# Designing a minibinder for a Lin1244/Lin1753-like domain

The target is the Lin1244/Lin1753-like N-terminal domain-containing protein from Metabacillus bambusae.

Target sequence: MAKDAYYFKHDANARNDPKIKSLINKYGIEGYGRFWVVIEMLREAERYKLENKKYIWEALAEQMKIEVKAARQFIKDCTEEFELFSADDHCFYSVSLLKRMTELDEIREKRREAAFKSWEGRS

Starting binder: SPRRSFRDIIPEALDLLQRFRASGGGNSSTIVRRLEALIDEAEEQDDPDAVDFLRIILEHVQS

Structure prediction before any mutation:
């Protein structure tokens, strides 16, 4: 697994994700695009989660360019049928996105601490 | 110039797919070139989610 692993020969494997295939089978490629619109909204949201509130559902519907009822059903299917999201009574989120963003935030925090220490001495 | 985010790439890729379908596949070579350029950009930004998204779109257009 030396330097040959840096060739990034992973493109075929990403196309074979059965959860993504299930989404595309039911909603088409347009649904796949809507899924990524939702992912980008989650990336920008506080704690990378979207709350179960009327104005959030209206924003989701607007961004996906569908009716609110369809947006609710789409998120429900992504959560329960395709298992691409997780949800509780208050919010939904993507476990994989949350993990990645949490790791990135920790790296950023360590970089800020290191930069602050390098400039320590002000008073 | 600033790096393009995945947020900016998504609408362009969906527009390309819509144009591909509207032409009945007649613009496939042009659309494939644009998708490949977006993939290169996403790889330079080290954005694997964007790369995965774009490659699935590309595969659909080329099928």
């Amino acid at each position: 697994m030396a330097k040959d692993a840096y060739y990034f020969k992973h493109d075929a494997n990403a196309r074979n994700d059965p959860k993504i295939k299930s989404l595309i089978n039911k909603y088409g490629i347009e649904g796949y695009g809507r899924f990524w619109v939702v992912i980008e909204m989650l990336r920008e949201a506080e704690r990378y989660k979207l709350e179960n509130k009327k104005y959030i559902w209206e924003a989701l519907a607007e961004q996906m360019k569908i009716e609110v009822k369809a947006a609710r059903q789409f998120i429900k299917d992504c959560t329960e049928e395709f298992e691409l999201f997780s949800a509780d009574d208050h919010c939904f989120y993507s476990v994989s996105l949350l993990k990645r963003m949490t790791e990135l935030d920790e790296i950023r925090e360590k970089r800020r601490e290191a930069a602050f220490k390098s400039w320590e001495g002000r008073s | 110039s600033p790096r393009r985010s995945f947020r900016d790439i998504i609408p362009e890729a969906l527009d390309l797919l819509q144009r591909f379908r509207a032409s009945g596949g007649g613009n496939s070579s042009t659309i494939v070139r644009r998708l490949e350029a977006l993939i290169d950009e996403a790889e330079e930004q080290d954005d694997p989610d964007a790369v995965d998204f774009l490659r699935i779109i590309l595969e659909h257009v080329q099928s």

All structures here are computer models, and their binding effects are predicted, not measured.

## Helix 3 and the binder's N-terminal end

Variant 1 changes the binder's F to N at position 20 and I to V at position 56. Which binds more tightly, this variant or the starting design?

Prediction: The variant, which becomes the reference, the best design so far. The start has no reliable docked arrangement, whereas V56 in binder helix 3 now rests on target Y32. Binder N20 makes no lasting contact, and either substitution could be responsible.

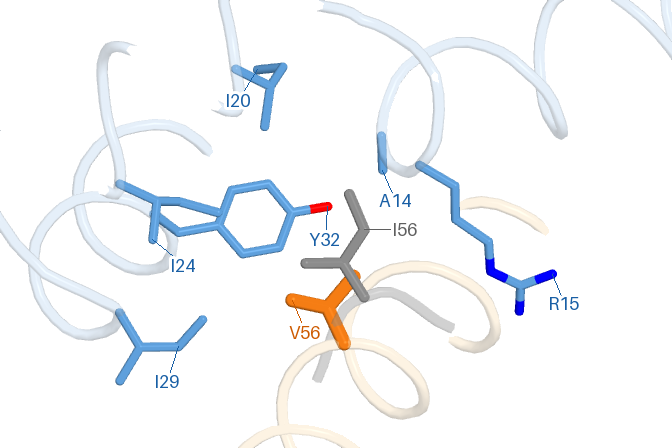
I to V at position 56 beside target R15, I29 and Y32, with the old side chain gray, the new one orange and the target blue. Throughout, dashed lines are the polar contacts of just the one model drawn; the text follows the consensus of the predictions, so the two can differ.

Variant 2 has R to W at position 3 and I to Y at position 57. True or false: this favors binding over the reference.

Prediction: False; it disfavors binding. In the reference, binder R3 lies against target R43, and binder I57 against target I29. With two bulky rings in their place, the model finds no convincing fit.

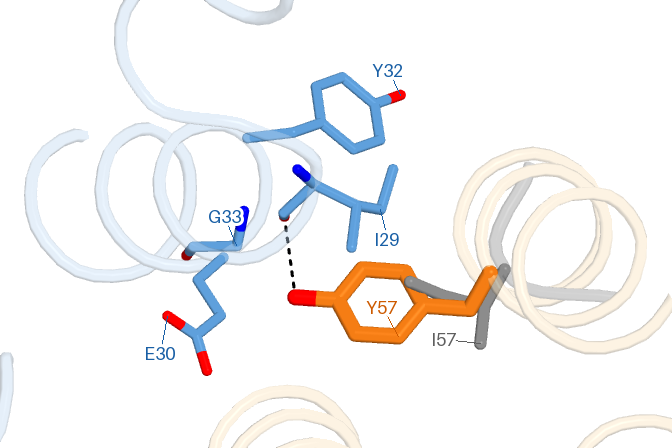
I to Y at position 57, with target I29, E30, Y32 and G33.

Variant 3 has R to M at position 7 and F to Y at position 53. Is binding tightened or loosened?

Prediction: Loosened, by the look of it, and the docking becomes uncertain. Binder R7 forms a salt bridge with target E44 and a hydrogen bond with Q63, which methionine cannot reproduce. Binder F53 covers target Y32, G33 and W36, where an added hydroxyl may be hard to accommodate.

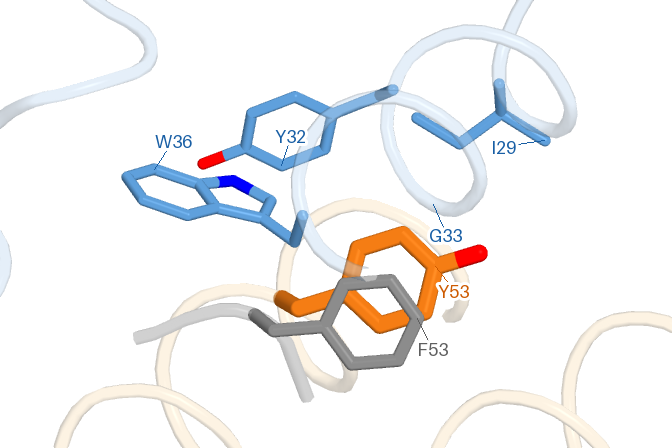
F to Y at position 53, with target I29, Y32, G33 and W36.

Variant 4 has R to P at position 3, S to T at position 28 and I to V at position 57. Does it or the reference bind more tightly?

Prediction: Neither; they look equivalent, so the reference stays. Binder position 3 leaves target R43, position 28 remains off the interface, and V57 only grazes target I29. Binder D52 gains a hydrogen bond to target H10. The arginine at binder position 3 seems dispensable.

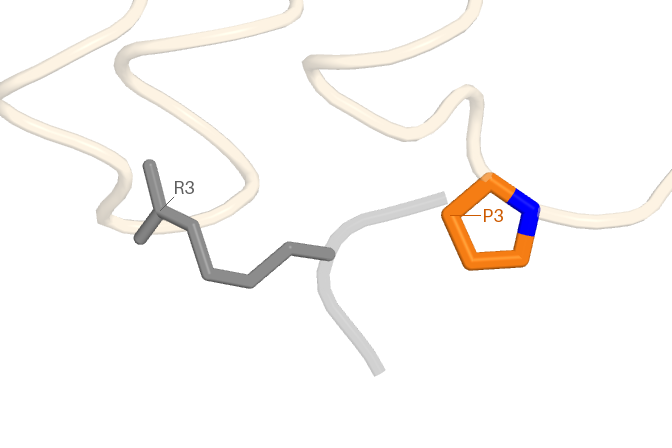
R to P at position 3, with the earlier binder laid onto the new pose and no target residue near enough to draw.

## Helix 1 and its neighbors

Variant 5 has F to K at position 6 and L to D at position 14. True or false: this favors binding.

Prediction: False; it strongly disfavors binding, leaving no dependable pose. Binder F6 normally packs against target W36 and E40, and binder L14 against target E30. Both substitutions trade hydrophobic surface for charge, and the aspartate may also repel that glutamate, E30.

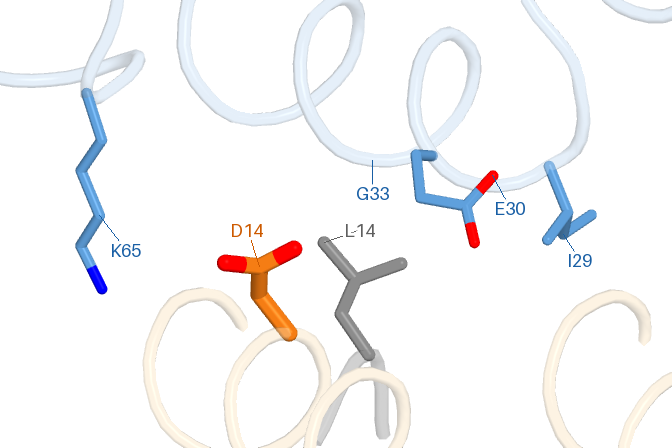
L to D at position 14, with target I29, E30, G33 and K65.

Variant 6 has R to K at position 3, I to H at position 10 and L to P at position 17. Is binding tightened or loosened?

Prediction: Greatly loosened, with no clear placement on the target. In the reference, binder R3 meets target R43, binder I10 sits on target G33, W36 and V37, and binder L17 touches target I29. A polar ring and a helix-breaking proline are likelier culprits than the conservative lysine.

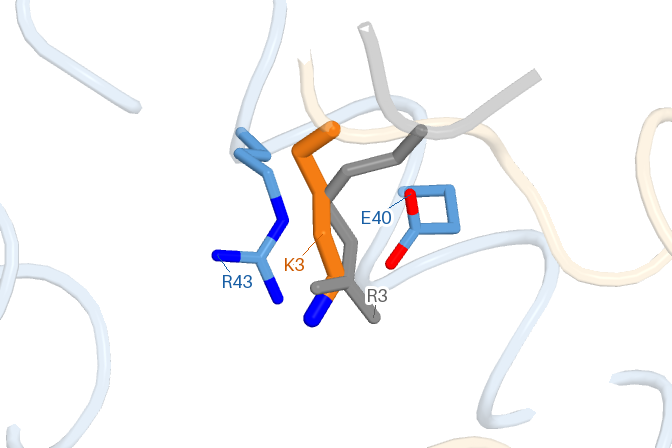
R to K at position 3, laid onto the earlier design's pose beside target E40 and R43.

Variant 7 has L to M at position 17, V to A at position 56 and I to V at position 57. Does it or the reference bind more tightly?

Prediction: Neither stands out, and the reference is kept. Binder M17 holds target I29 and adds E30, while binder A56 holds target Y32 and adds R15. Binder V57 draws back from target I29, and binder D52 hydrogen-bonds to target Y32. These sites appear to tolerate modest nonpolar swaps.

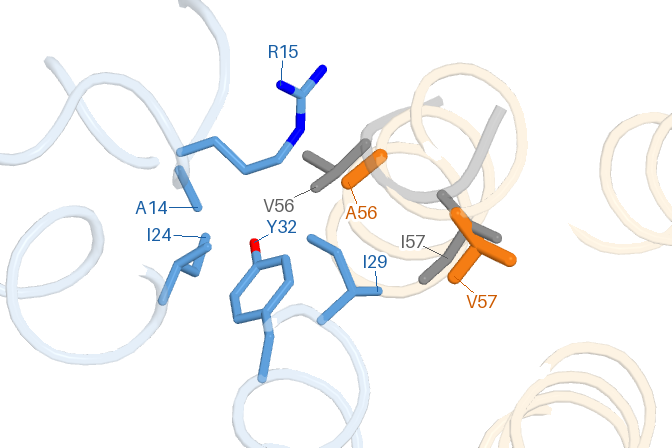
V to A at position 56 and I to V at position 57, with target R15, I29 and Y32.

Variant 8 has R to E at position 7 and F to Y at position 53. True or false: this favors binding.

Prediction: False; it disfavors binding, and the pose is unsettled. Glutamate would face target E44 with like charge instead of forming a salt bridge. Binder Y53 again brings a hydroxyl toward target Y32, G33 and W36, but it is never tested apart from a change at position 7.

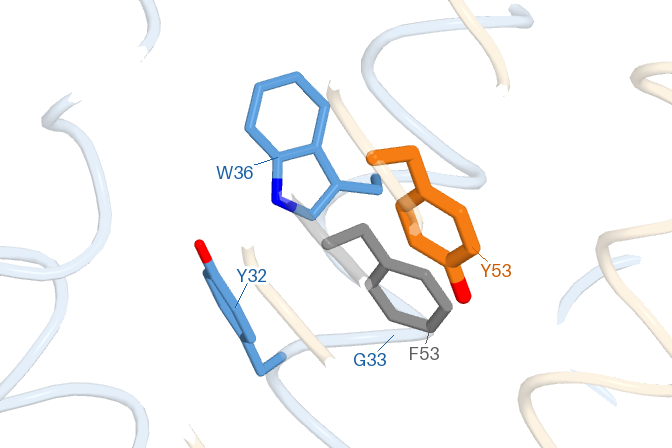
F to Y at position 53, with target Y32, G33 and W36.

Variant 9 has F to H at position 6 and D to Y at position 49. Is binding tightened or loosened?

Prediction: Loosened, it seems, with no trustworthy docking. Histidine is probably a poorer partner than phenylalanine for target W36. Binder D49 also touches target W36 and pairs with R100, a salt bridge that tyrosine cannot make.

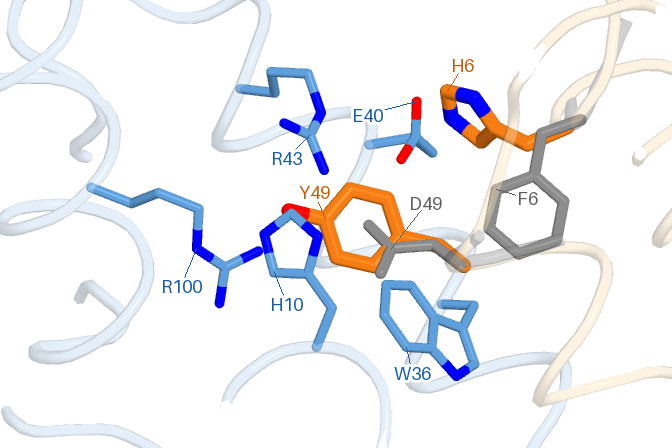
F to H at position 6 and D to Y at position 49, laid onto the earlier design's pose near target W36, E40 and R100.

Variant 10 has F to Q at position 6 and L to V at position 17. Does it or the reference bind more tightly?

Prediction: The reference does, and the variant's position is ambiguous. Glutamine removes the ring lying on target W36 and E40. Valine, shorter than leucine or methionine and less suited to a helix, may fall short of target I29.

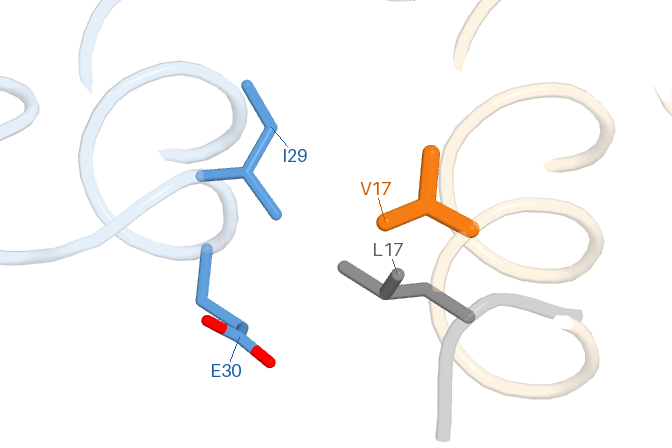
L to V at position 17, with target I29 and E30.

## Along helix 3

Variant 11 has D to Q at position 49 and R to H at position 55. True or false: this favors binding.

Prediction: True, by a wide margin, and this becomes the reference. Binder position 49 gives up target W36 and R100 to pack on Y6. Binder R55 sits near the similarly positive target R15, whereas H55 makes no steady contact, plausibly relieving repulsion. Binder L14, L17 and D52 gain target R34, E30 and H10 respectively, while binder I10 loses target G33. The two substitutions cannot be credited separately.

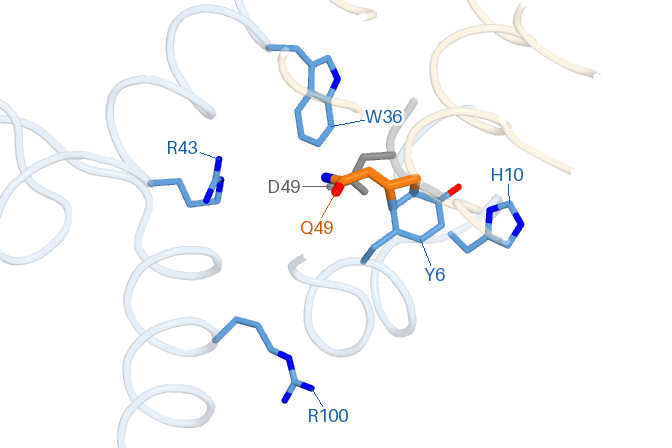
D to Q at position 49, with target Y6, H10, W36 and R100.

Variant 12 has R to E at position 21 and I to Y at position 57. Is binding tightened or loosened?

Prediction: Much loosened. Binder position 21 trades a salt bridge with target E30 for a like-charge encounter. Binder Y57 packs on target I29 and Y32 and hydrogen-bonds to the backbone at I29 and G33, but binder L14 and H60 lose target R34 and I24. Both repulsion and crowding may contribute.

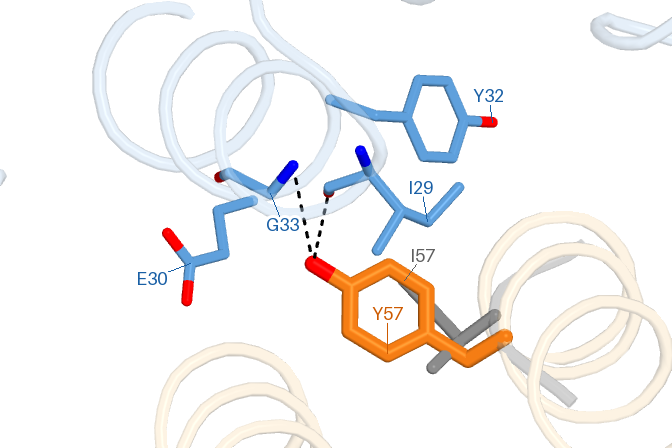
I to Y at position 57, with target I29, E30, Y32 and G33.

Variant 13 has P to A at position 48 and V to S at position 56. Does it or the reference bind more tightly?

Prediction: The reference, by far. Binder A48 gains target Y6 and binder S56 still meets target Y32, while binder D52 and H60 slip off target H10 and I24. Since alanine is tolerated at position 56, serine's polarity is a suspect, but the contacts do not fully explain so large a drop.

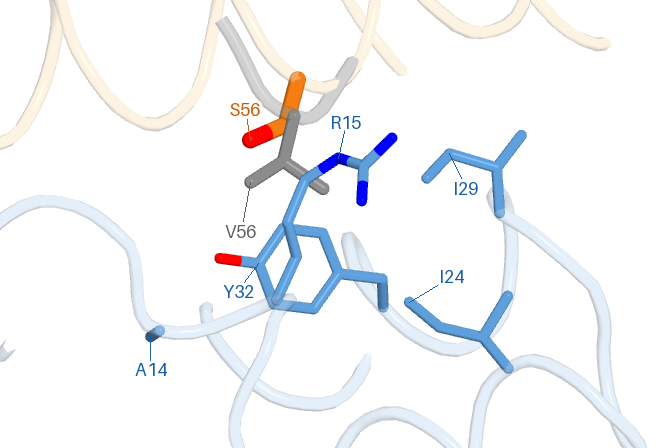
V to S at position 56, with target R15, I24, I29 and Y32.

Variant 14 has I to V at position 57, H to Y at position 60 and Q to E at position 62. True or false: this favors binding.

Prediction: False; it disfavors binding. Binder V57 just brushes target I29 and Y32, and binder position 60 keeps target I29 but loses I24. Binder position 62 stays out of contact, and D52 loses target H10. No single cause is evident.

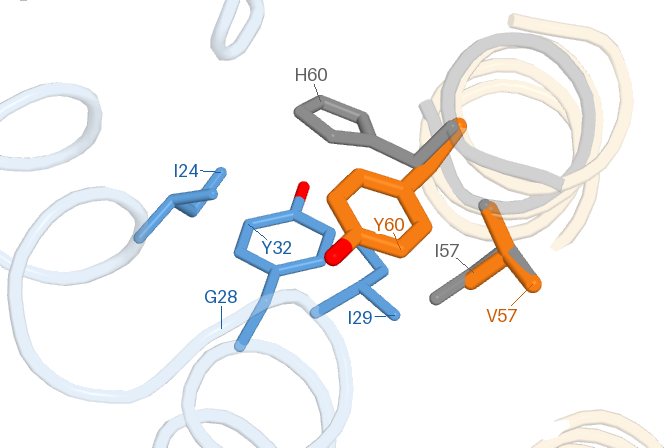
I to V at position 57 and H to Y at position 60, with target I24, G28, I29 and Y32.

Variant 15 has Q to Y at position 49 and E to L at position 59. Is binding tightened or loosened?

Prediction: Sharply loosened, with no well-defined complex. Leucine cannot keep binder E59's salt bridge to target R15. Tyrosine may also be too bulky where binder Q49 meets target Y6, consistent with variant 9.

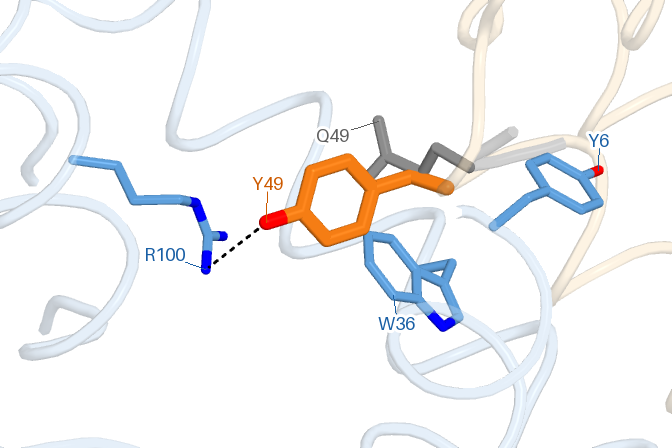
Q to Y at position 49, with target Y6, W36 and R100.

## Across helices 1 and 3

Variant 16 has F to W at position 6, R to Q at position 7 and A to V at position 50. Does it or the reference bind more tightly?

Prediction: The reference, by a long way; the variant has no assured pose. Glutamine forfeits the salt bridge to target E44, and tryptophan may overfill the space by target W36 and E40. Binder A50 has no regular target contact to lose.

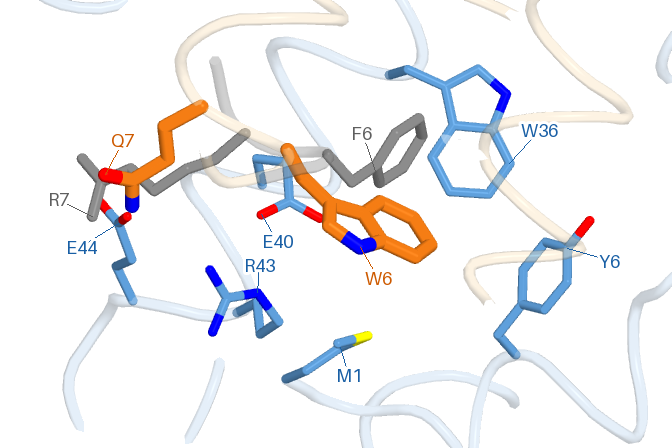
F to W at position 6 and R to Q at position 7, laid onto the earlier design's pose near target W36, E40 and E44.

Variant 17 has P to V at position 11, P to E at position 48 and H to Y at position 60. True or false: this favors binding.

Prediction: True, and it becomes the reference. Neither proline has a steady contact, but binder V11 skims target V37, Q63 and K65, and binder E48 skims target A5. Binder Y60 keeps target I29 without I24. Binder R7 gains target M41 and a hydrogen bond to Q63, and binder I10 regains target G33. Removing prolines may let the helices seat better; Y60 also appears in the weaker variant 14, so its role is unclear.

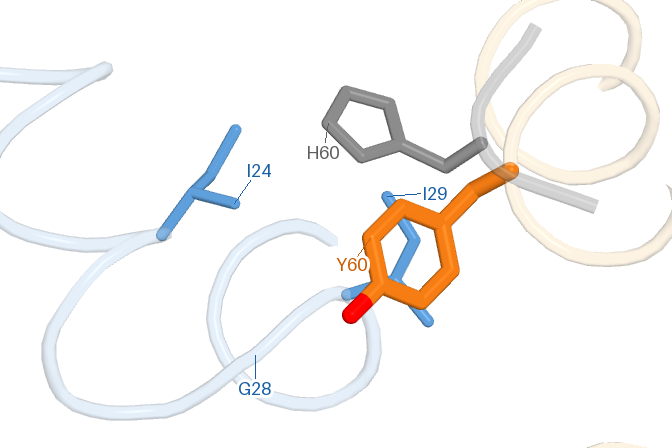
H to Y at position 60, with target I24, G28 and I29.

Variant 18 has R to A at position 19 and I to V at position 57. Is binding tightened or loosened?

Prediction: Seemingly neither, so the reference stands. Binder position 19 is off the interface either way, and V57's lighter touch on target I29 appears to cost little.

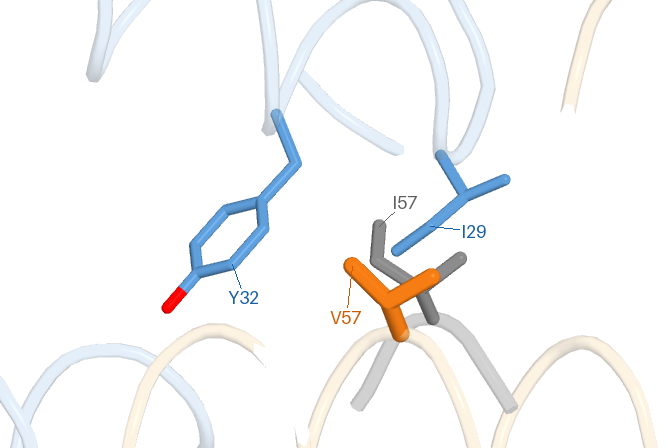
I to V at position 57, with target I29 and Y32.

## What this target wants

The best design is variant 17, carrying the substitutions of variants 1 and 11 along with its own. It has a confidently modelled interface and is predicted to bind far better than the start.

Final binder: SPRRSFRDIIVEALDLLQRNRASGGGNSSTIVRRLEALIDEAEEQDDEQAVDFLHVILEYVQS

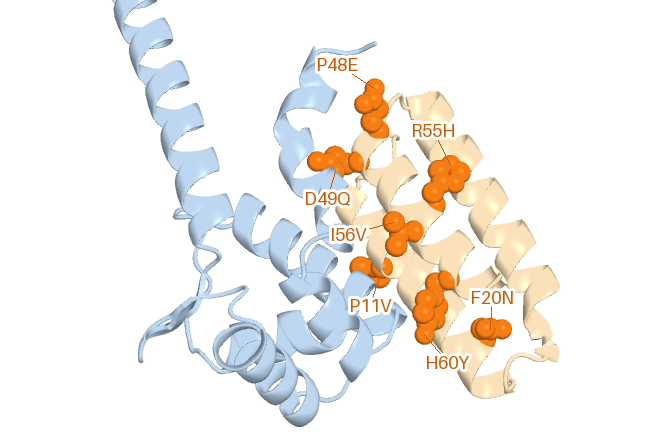
The final complex, with the target pale blue, the binder pale orange and side chains that differ from the start as orange spheres.

The predictions favor a hydrophobic face built from binder helices 1 and 3, although every variant combines substitutions, so individual preferences are inferred. Binder F6, I10 and F53 surround target W36, and binder L14 lies across target E30, G33, R34, M64 and K65. Binder L17, I57 and Y60 gather on target I29, with binder V56 on target Y32. Phenylalanine appears to suit positions 6 and 53, and aliphatic side chains positions 10 and 14. Methionine seems acceptable at 17, alanine at 56 and valine at 57.

Around this face, the predictions favor arginines at binder positions 7 and 21, paired with target E44 and E30. Binder Q18 and Q49 hydrogen-bond to the target backbone at K65 and F8.

They argue against polar or charged replacements in the hydrophobic face, tyrosine at binder positions 49 and 57, and prolines in the contacting helices. They also discourage like charges: acidic side chains facing target E30 or E44, and arginine at binder position 55 beside target R15.